User: A histidine in a surface loop of my target lies against a helix of a 71-residue minibinder. The target is the flavin reductase family NADH-FMN oxidoreductase RutF from Rhodothalassium salexigens.

Target: MLKAVDDMPFHPLTDPGEADLRAYRNALGRYPTGVAIVIAGGGGYQPVGITINSFASVSLDPPLVLWSVERSSSAVDAFTHAPGFTISILAADQGAIARQFATSKHSPAERLIGAPLADGPGGVPMVEDAAARFDCHLEATFPGGDHVIIVGRVHHFDYDDGQTLLFQDGGFGAAG

Starting binder: GLSEEQREAIEEARAHYAEQFERNKDPKVRRQLLKYYLDIVEEIAEGGDSDDFLYIFMGEEDAEEAREAFQ

Co-folded model of the target and the binder:
Amino acid sequence: MLKAVDDMPFHPLTDPGEADLRAYRNALGRYPTGVAIVIAGGGGYQPVGITINSFASVSLDPPLVLWSVERSSSAVDAFTHAPGFTISILAADQGAIARQFATSKHSPAERLIGAPLADGPGGVPMVEDAAARFDCHLEATFPGGDHVIIVGRVHHFDYDDGQTLLFQDGGFGAAG
Amino acid sequence: GLSEEQREAIEEARAHYAEQFERNKDPKVRRQLLKYYLDIVEEIAEGGDSDDFLYIFMGEEDAEEAREAFQ
């Protein structure tokens, strides 16, 4: 009987039930990520900000990064059309900021009120004392199903060597 | 009661919002900071280590944002 190693059934996504979809989100959460705040602005857009864990590097030359925004977000128009945005990679002690910019109880514009922000080199706010910060121009967007993939061209950056905030299995951790 | 992780997250939130409250003198900003603090403490206490970020990023519509946009 070949059951011990193979007793874990695969979850189907071809006709998933609610338990399969929850398991899928849990499986995605197994991958540890950093946590970042993305703020868009300029071009007449009201500044908006959200917490993400979808940041990835794309290219060194040209210097490109990506992240994604949910199509149903009330801020999707700003993130897909504003000329600039910043990405602030949060430090290990910035969990409160991560929660502030993630909560559905406050709009993406409201989330900036009282936050410890400073204008970045391109005039878009970025988080003070973050572990790394990228000042970007919007380079391109691509369809990503229920999300839009956003590519930014990095024009300025800074960083420090302190610990960074991690997210895994629905909880915060730290690295560095 | 609360787990060690929940207590640490609540204390981190308290310290953060106390600092932002001190930095901001505008009563409207201070009121917003208190709203953040209270909402975040409630979320942490209700299950703070849940998959909140993953759900928020992977498909939830923000009902509060829709109501705010209607102002």
């Amino acid at each position: 009987m070949l059951k011990a190693v193979d007793d874990m059934p695969f979850h189907p996504l071809t006709d998933p039930g609610e338990a399969d979809l929850r398991a899928y989100r849990n499986a995605l959460g197994r991958y540890p990520t950093g946590v970042a705040i993305v703020i868009a602005g300029g071009g007449g857009y009201q500044p908006v900000g959200i917490t993400i864990n979808s940041f990835a590097s794309v290219s060194l030359d040209p210097p490109l990064v990506l992240w994604s925004v949910e199509r149903s977000s009330s801020a999707v128009d700003a993130f897909t059309h504003a000329p600039g945005f910043t990405i602030s990679i949060l430090a290990a002690d910035q969990g409160a900021i991560a929660r502030q910019f993630a909560t559905s109880k406050h709009s993406p514009a409201e989330r900036l009120i009282g936050a410890p922000l400073a204008d970045g080199p391109g005039g878009v706010p970025m988080v003070e004392d973050a572990a790394a910060r990228f000042d970007c121009h919007l380079e391109a967007t691509f369809p990503g199903g229920d999300h839009v993939i956003i590519v930014g061209r990095v024009h300025h950056f800074d960083y420090d060597d302190g610990q960074t905030l991690l997210f895994q299995d629905g909880g915060f951790g730290a690295a560095g | 009661g609360l787990s060690e992780e929940q207590r640490e997250a609540i204390e981190e939130a308290r310290a953060h919002y106390a600092e932002q409250f001190e930095r901001n003198k505008d009563p409207k900003v201070r009121r917003q900071l208190l709203k953040y603090y209270l909402d975040i403490v409630e979320e942490i206490a209700e299950g703070g280590d849940s998959d909140d970020f993953l759900y928020i990023f992977m498909g939830e519509e923000d009902a509060e944002e829709a109501r705010e946009a209607f102002q």

How does the binder sit?

Reply: That histidine is the target's His106, which meets the binder's second helix, as do the target's Arg99, Lys105 and Ile113. The first helix lies along target residues Ala96, Ile97 and Pro116, and both helices touch the target's Gln100. All structures and outcomes here are computed estimates, not measurements.

User: What happens if the binder's tyrosine 36 goes to threonine?

Reply: The modelled interface improves, and this mutant becomes the baseline. From the second helix, Tyr36 packs against the target's Gln100, His106 and Ile113 and hydrogen bonds to the backbone of Glu110 and Ile113. Threonine gives up that reach but stays against Gln100 and His106, hydrogen bonding to the histidine.

The binder also resettles: its Lys35 replaces its Gln32 as a partner for His106, and its Ile40 moves from the target's Gln100 to Thr103. A smaller side chain may let the helix seat better.

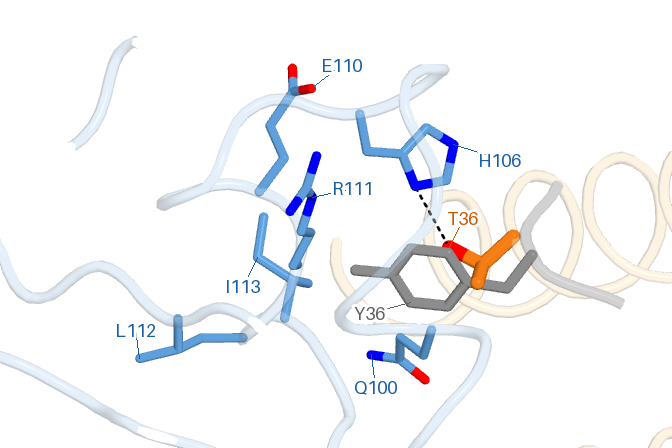
Tyrosine 36 to threonine, with the old side chain gray, the new one orange, and target residues including Gln100, His106 and Ile113 blue. Throughout, dashed lines are the polar contacts of just the one model drawn; some don't hold up in repeat predictions, and the text doesn't count them.

User: And glutamine 20 to tryptophan, in the first helix?

Reply: Predicted affinity is much lower. Gln20 rests on the target's Pro116, and tryptophan spreads onto Ala96 and Ile97 as well. Despite new contacts elsewhere, the binder's His16 loses its packing on Ile97 and Pro116, and its Glu12 stops packing on the target's Gly95. The large ring probably crowds out its neighbours.

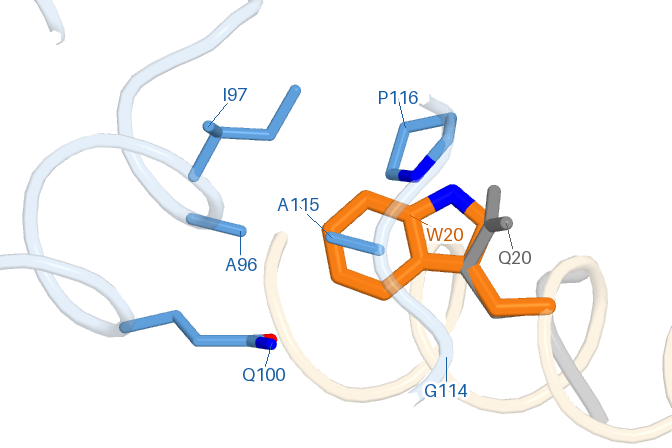
Glutamine 20 to tryptophan, beside the target's Ala96, Ile97 and Pro116.

User: What about phenylalanine 57 to glutamine?

Reply: Predicted affinity is about the same, so the baseline stays. This third-helix position trades packing on the target's Phe167 for a backbone hydrogen bond to its His147 as the pose shifts. The aromatic contact appears dispensable.

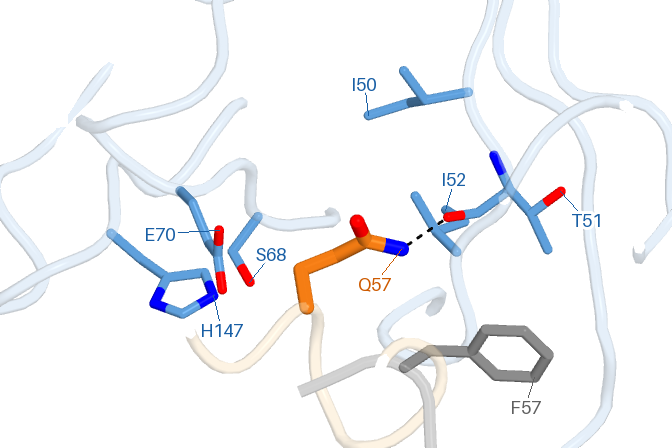
Phenylalanine 57 to glutamine near the target's Thr51, Glu70 and His147, with the old binder superposed on the new pose.

User: In the same helix, what does phenylalanine 53 to glutamate do?

Reply: The modelled interface is no better or worse. Phe53 has no consistent partner in this baseline. In an altered pose, glutamate packs on the target's Ile52 and Val69 and hydrogen bonds to His147 and the Glu70 backbone, while the binder's Leu54 meets the target's Thr51. Repulsion from the nearby negative charge of Glu70 may cancel those gains.

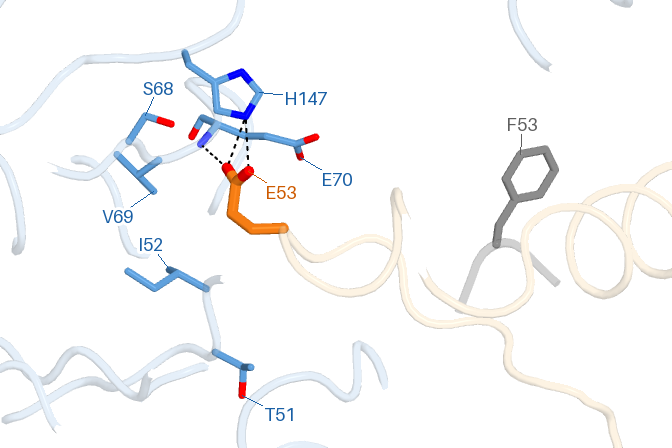
Phenylalanine 53 to glutamate by the target's Ile52, Val69, Glu70 and His147, with the old binder overlaid on the new pose.

User: How does arginine 23 to valine fare?

Reply: This mutation is predicted to weaken binding greatly. Arg23, in the first helix, forms a salt bridge with Glu128 in a target loop. Valine is short and uncharged, and the mutant has no reliable placement on the target, which suggests that the bridge helps anchor the binder.

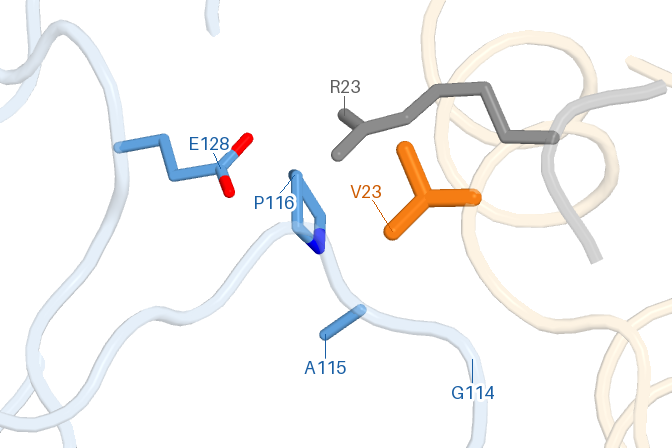
Arginine 23 to valine, laid onto the earlier pose near the target's Pro116 and Glu128.

User: What about aspartate 51 to asparagine?

Reply: Predicted affinity hardly moves. Aspartate here in the third helix makes no lasting contact, and asparagine only grazes the target's Arg25, so the lost charge seems unimportant.

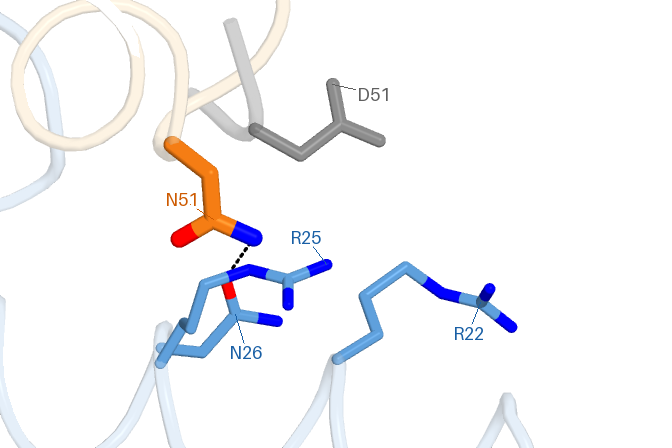
Aspartate 51 to asparagine, near the target's Arg22, Arg25 and Asn26.

User: And arginine 23 to threonine?

Reply: The modelled interface deteriorates sharply. The salt bridge to the target's Glu128 is gone, and again the binder's position is uncertain. A hydroxyl on a short side chain apparently cannot replace arginine's reach and charge.

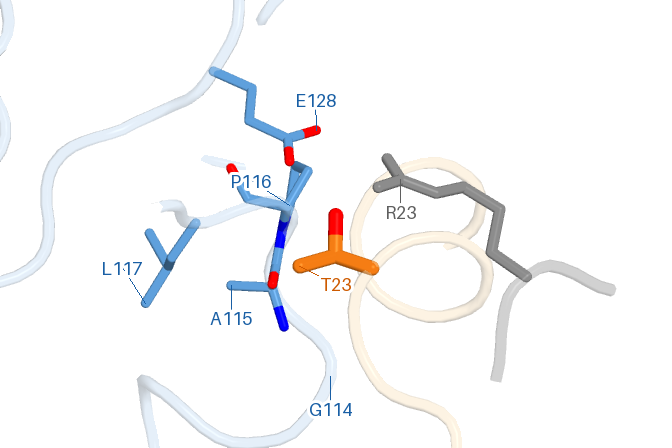
Arginine 23 to threonine, placed on the earlier pose by the target's Pro116, Leu117 and Glu128.

User: What comes of glutamate 60 to glutamine, in the fourth helix?

Reply: No real change in binding is predicted. Glu60 forms a salt bridge with the target's Arg111, whereas glutamine finds no stable partner. This charge pair seems to contribute little.

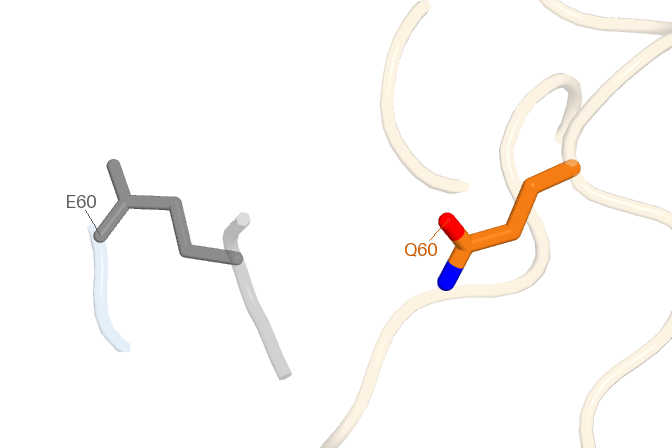
Glutamate 60 to glutamine, with the old binder superposed on the new pose and no target residue near enough to draw.

User: How about tyrosine 55 to phenylalanine?

Reply: The modelled interface holds level. From the third helix, tyrosine only brushes the target's Phe167 and Gly170, and phenylalanine just skims its Arg25. The hydroxyl has no evident job at the interface.

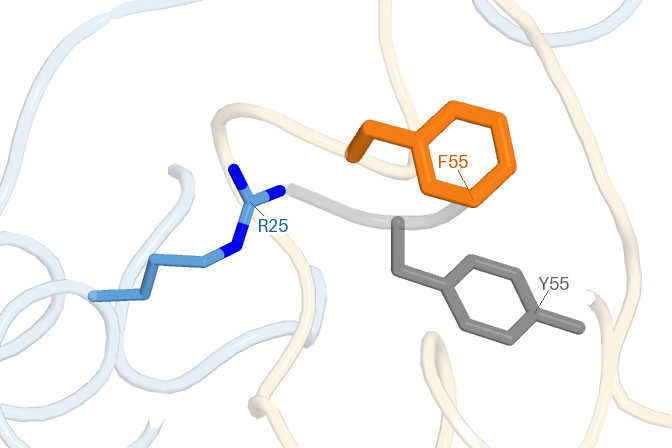
Tyrosine 55 to phenylalanine beside the target's Arg25, with the old binder overlaid on the new pose.

User: What does arginine 23 to tyrosine give?

Reply: Predicted affinity is lower, though the drop is smaller than with valine or threonine. The pose shifts, and tyrosine makes no persistent contact in place of the bridge to the target's Glu128. All these replacements lack a positive charge, which is the likeliest shared cause.

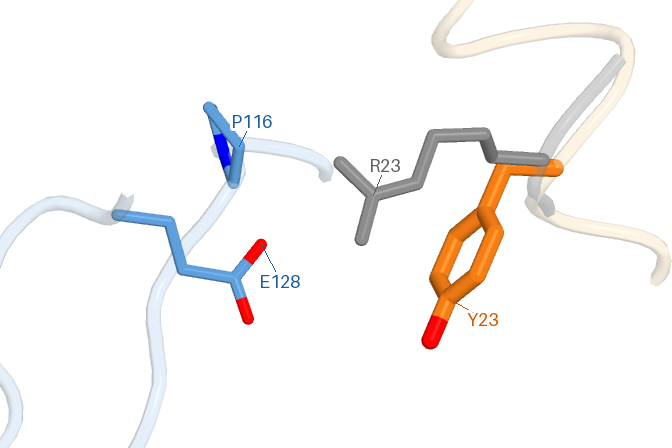
Arginine 23 to tyrosine, with the target's Pro116 and Glu128.

User: And tyrosine 17 to tryptophan, in the first helix?

Reply: It is predicted to weaken binding substantially. Tyr17 both packs on and hydrogen bonds to the target's Gln100. Tryptophan keeps the packing and adds the target's Ala96, but loses the hydrogen bond. Meanwhile the binder's Gln32 takes over from its Lys35 at the target's His106. The missing hydroxyl, the wider ring or both may be responsible.

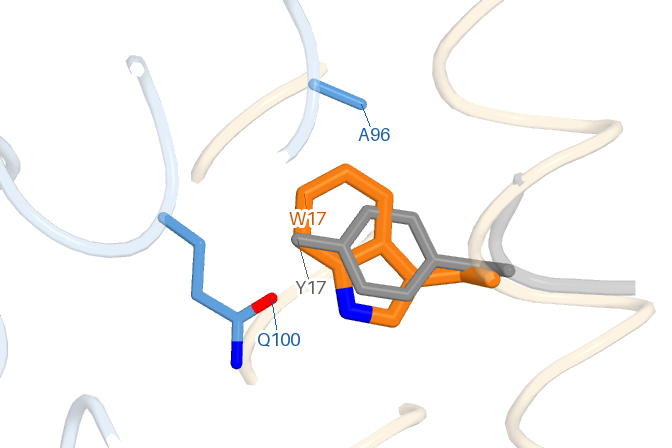
Tyrosine 17 to tryptophan, next to the target's Ala96 and Gln100.

User: What about glutamate 64 to aspartate?

Reply: Predicted affinity stays much as it is. Glu64, in the fourth helix, hydrogen bonds to the target's Ser104. The shorter aspartate loses that bond at no apparent cost.

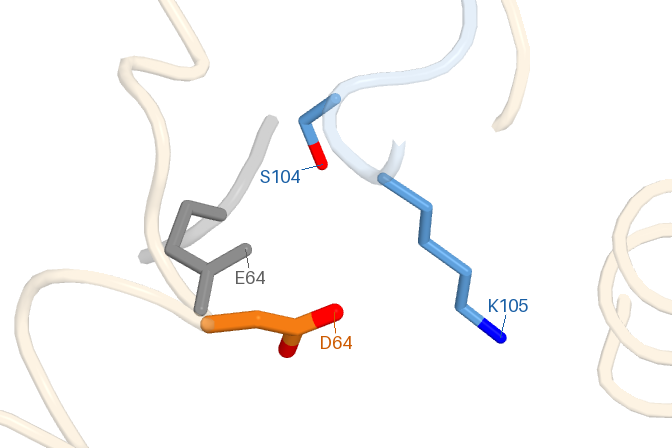
Glutamate 64 to aspartate, near the target's Ser104 and Lys105.

User: And phenylalanine 57 to proline?

Reply: The modelled interface is essentially as good as before. The pose changes, and proline makes no regular contact in place of the packing on the target's Phe167. Since proline tends to disrupt helices, this hints that the interface depends little on this stretch.

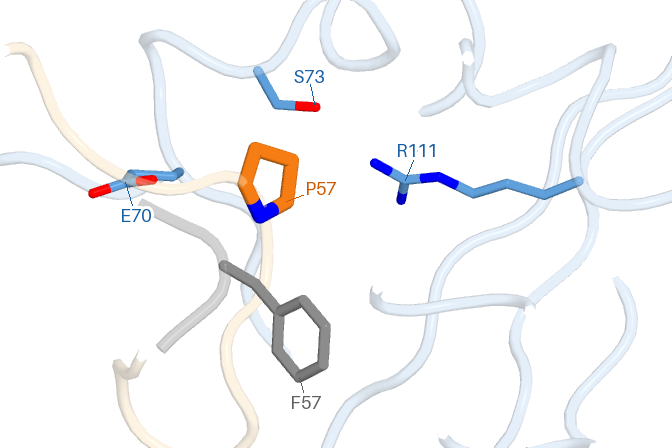
Phenylalanine 57 to proline with the target's Glu70, Ser73 and Arg111, the old binder superposed on the new pose.

User: How does histidine 16 to tyrosine turn out?

Reply: This mutation is predicted to strengthen binding, and it joins Thr36 in the baseline. Like histidine, tyrosine packs from the first helix onto the target's Ala96, Ile97 and Pro116, but it also hydrogen bonds to Gln100. A ring that covers this nonpolar patch and reaches a polar partner plausibly explains the gain.

The binder's Gln32 again replaces its Lys35 at the target's His106. That swap also accompanies tryptophan at position 17, so it is a poor explanation by itself.

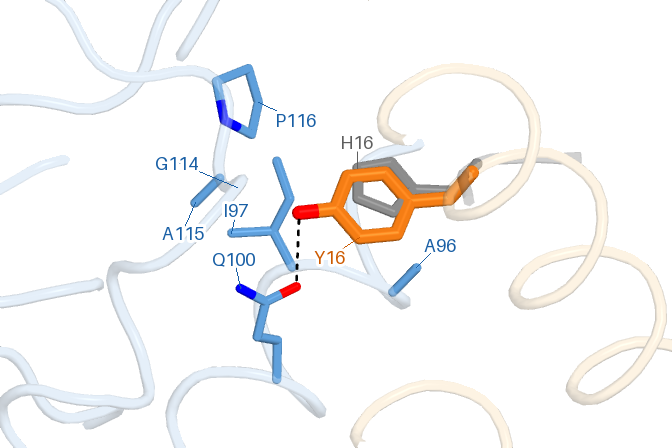
Histidine 16 to tyrosine, among the target's Ala96, Ile97, Gln100 and Pro116.

User: What about aspartate 62 to glutamine?

Reply: Predicted affinity is on a par with the new baseline, so the mutation is not kept. Asp62, in the fourth helix, has no settled contact. Glutamine leans on the target's Glu70 in a shifted pose, without discernible benefit.

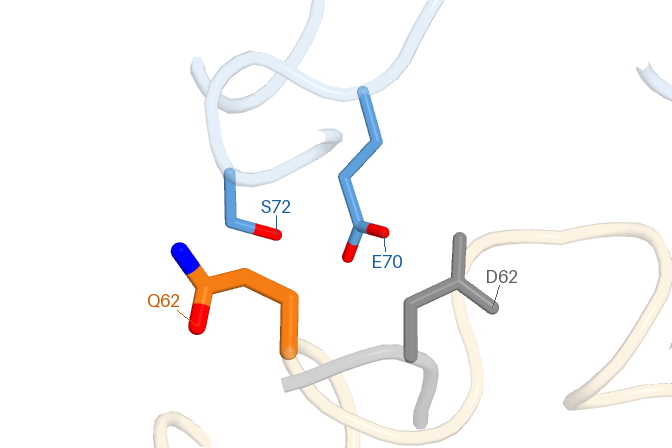
Aspartate 62 to glutamine near the target's Glu70 and Ser72, with the old binder overlaid on the new pose.

User: And glutamate 12 to aspartate?

Reply: The modelled interface neither improves nor deteriorates appreciably. Glu12, in the first helix, packs on the target's Gly95 and Ala96 and hydrogen bonds to their backbone. Aspartate scarcely reaches Ala96, and the pose shifts. The contacts do not explain why that loss costs so little.

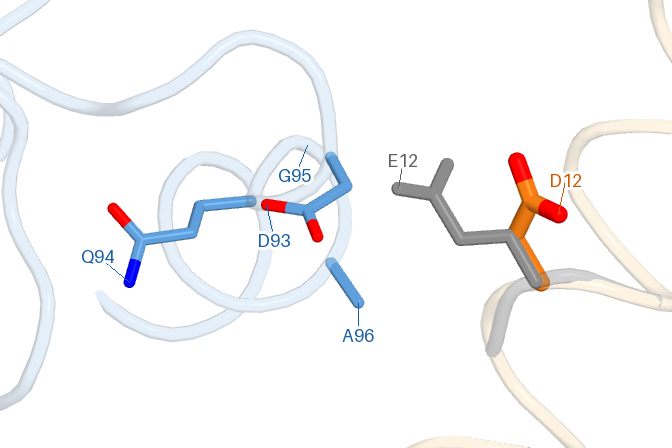
Glutamate 12 to aspartate, beside the target's Gln94, Gly95 and Ala96.

User: Which design is best overall?

Reply: The one combining tyrosine 36 to threonine with histidine 16 to tyrosine. Its predicted affinity is much higher than the starting binder's, and its interface is modelled with confidence.

Final binder: GLSEEQREAIEEARAYYAEQFERNKDPKVRRQLLKTYLDIVEEIAEGGDSDDFLYIFMGEEDAEEAREAFQ

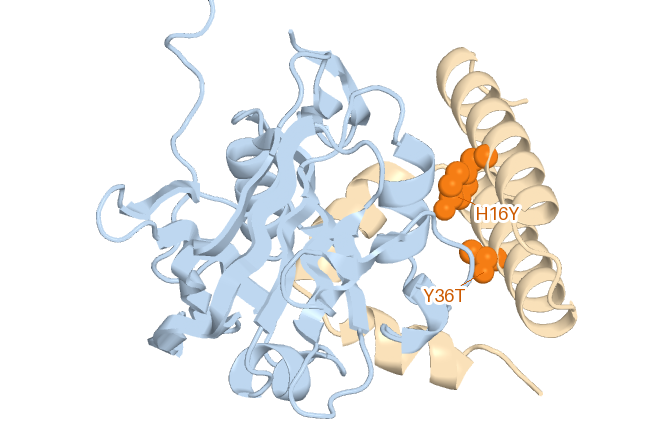
The whole final complex, with the target pale blue, the binder pale orange, and the side chains that differ from the start as orange spheres.

User: So what does this target want from a binder?

Reply: The predictions favor an interface carried by the first two helices. They favor arginine at binder position 23 to pair with the target's Glu128, and tyrosines at 16 and 17 to hydrogen bond to its Gln100, with Tyr16 also covering Ala96, Ile97 and Pro116. Position 20 does better with glutamine than with a bulky ring, and position 36 with a compact threonine against the target's Gln100 and His106.

The binder's Gln32, Asp39, Glu42 and Glu43 supply polar contacts along the target loop from Thr103 to His106, and its Ile40 and Ile44 pack on the target's Arg99, though no mutant tests these. The third and fourth helices tolerate every mutation tried, even though the binder's Phe53 packs on the target's Phe167 and Phe172 in the final model.

The predictions argue against removing the positive charge at 23, placing tryptophan at 17 or 20, or assuming that a side chain is better because it touches more of the target.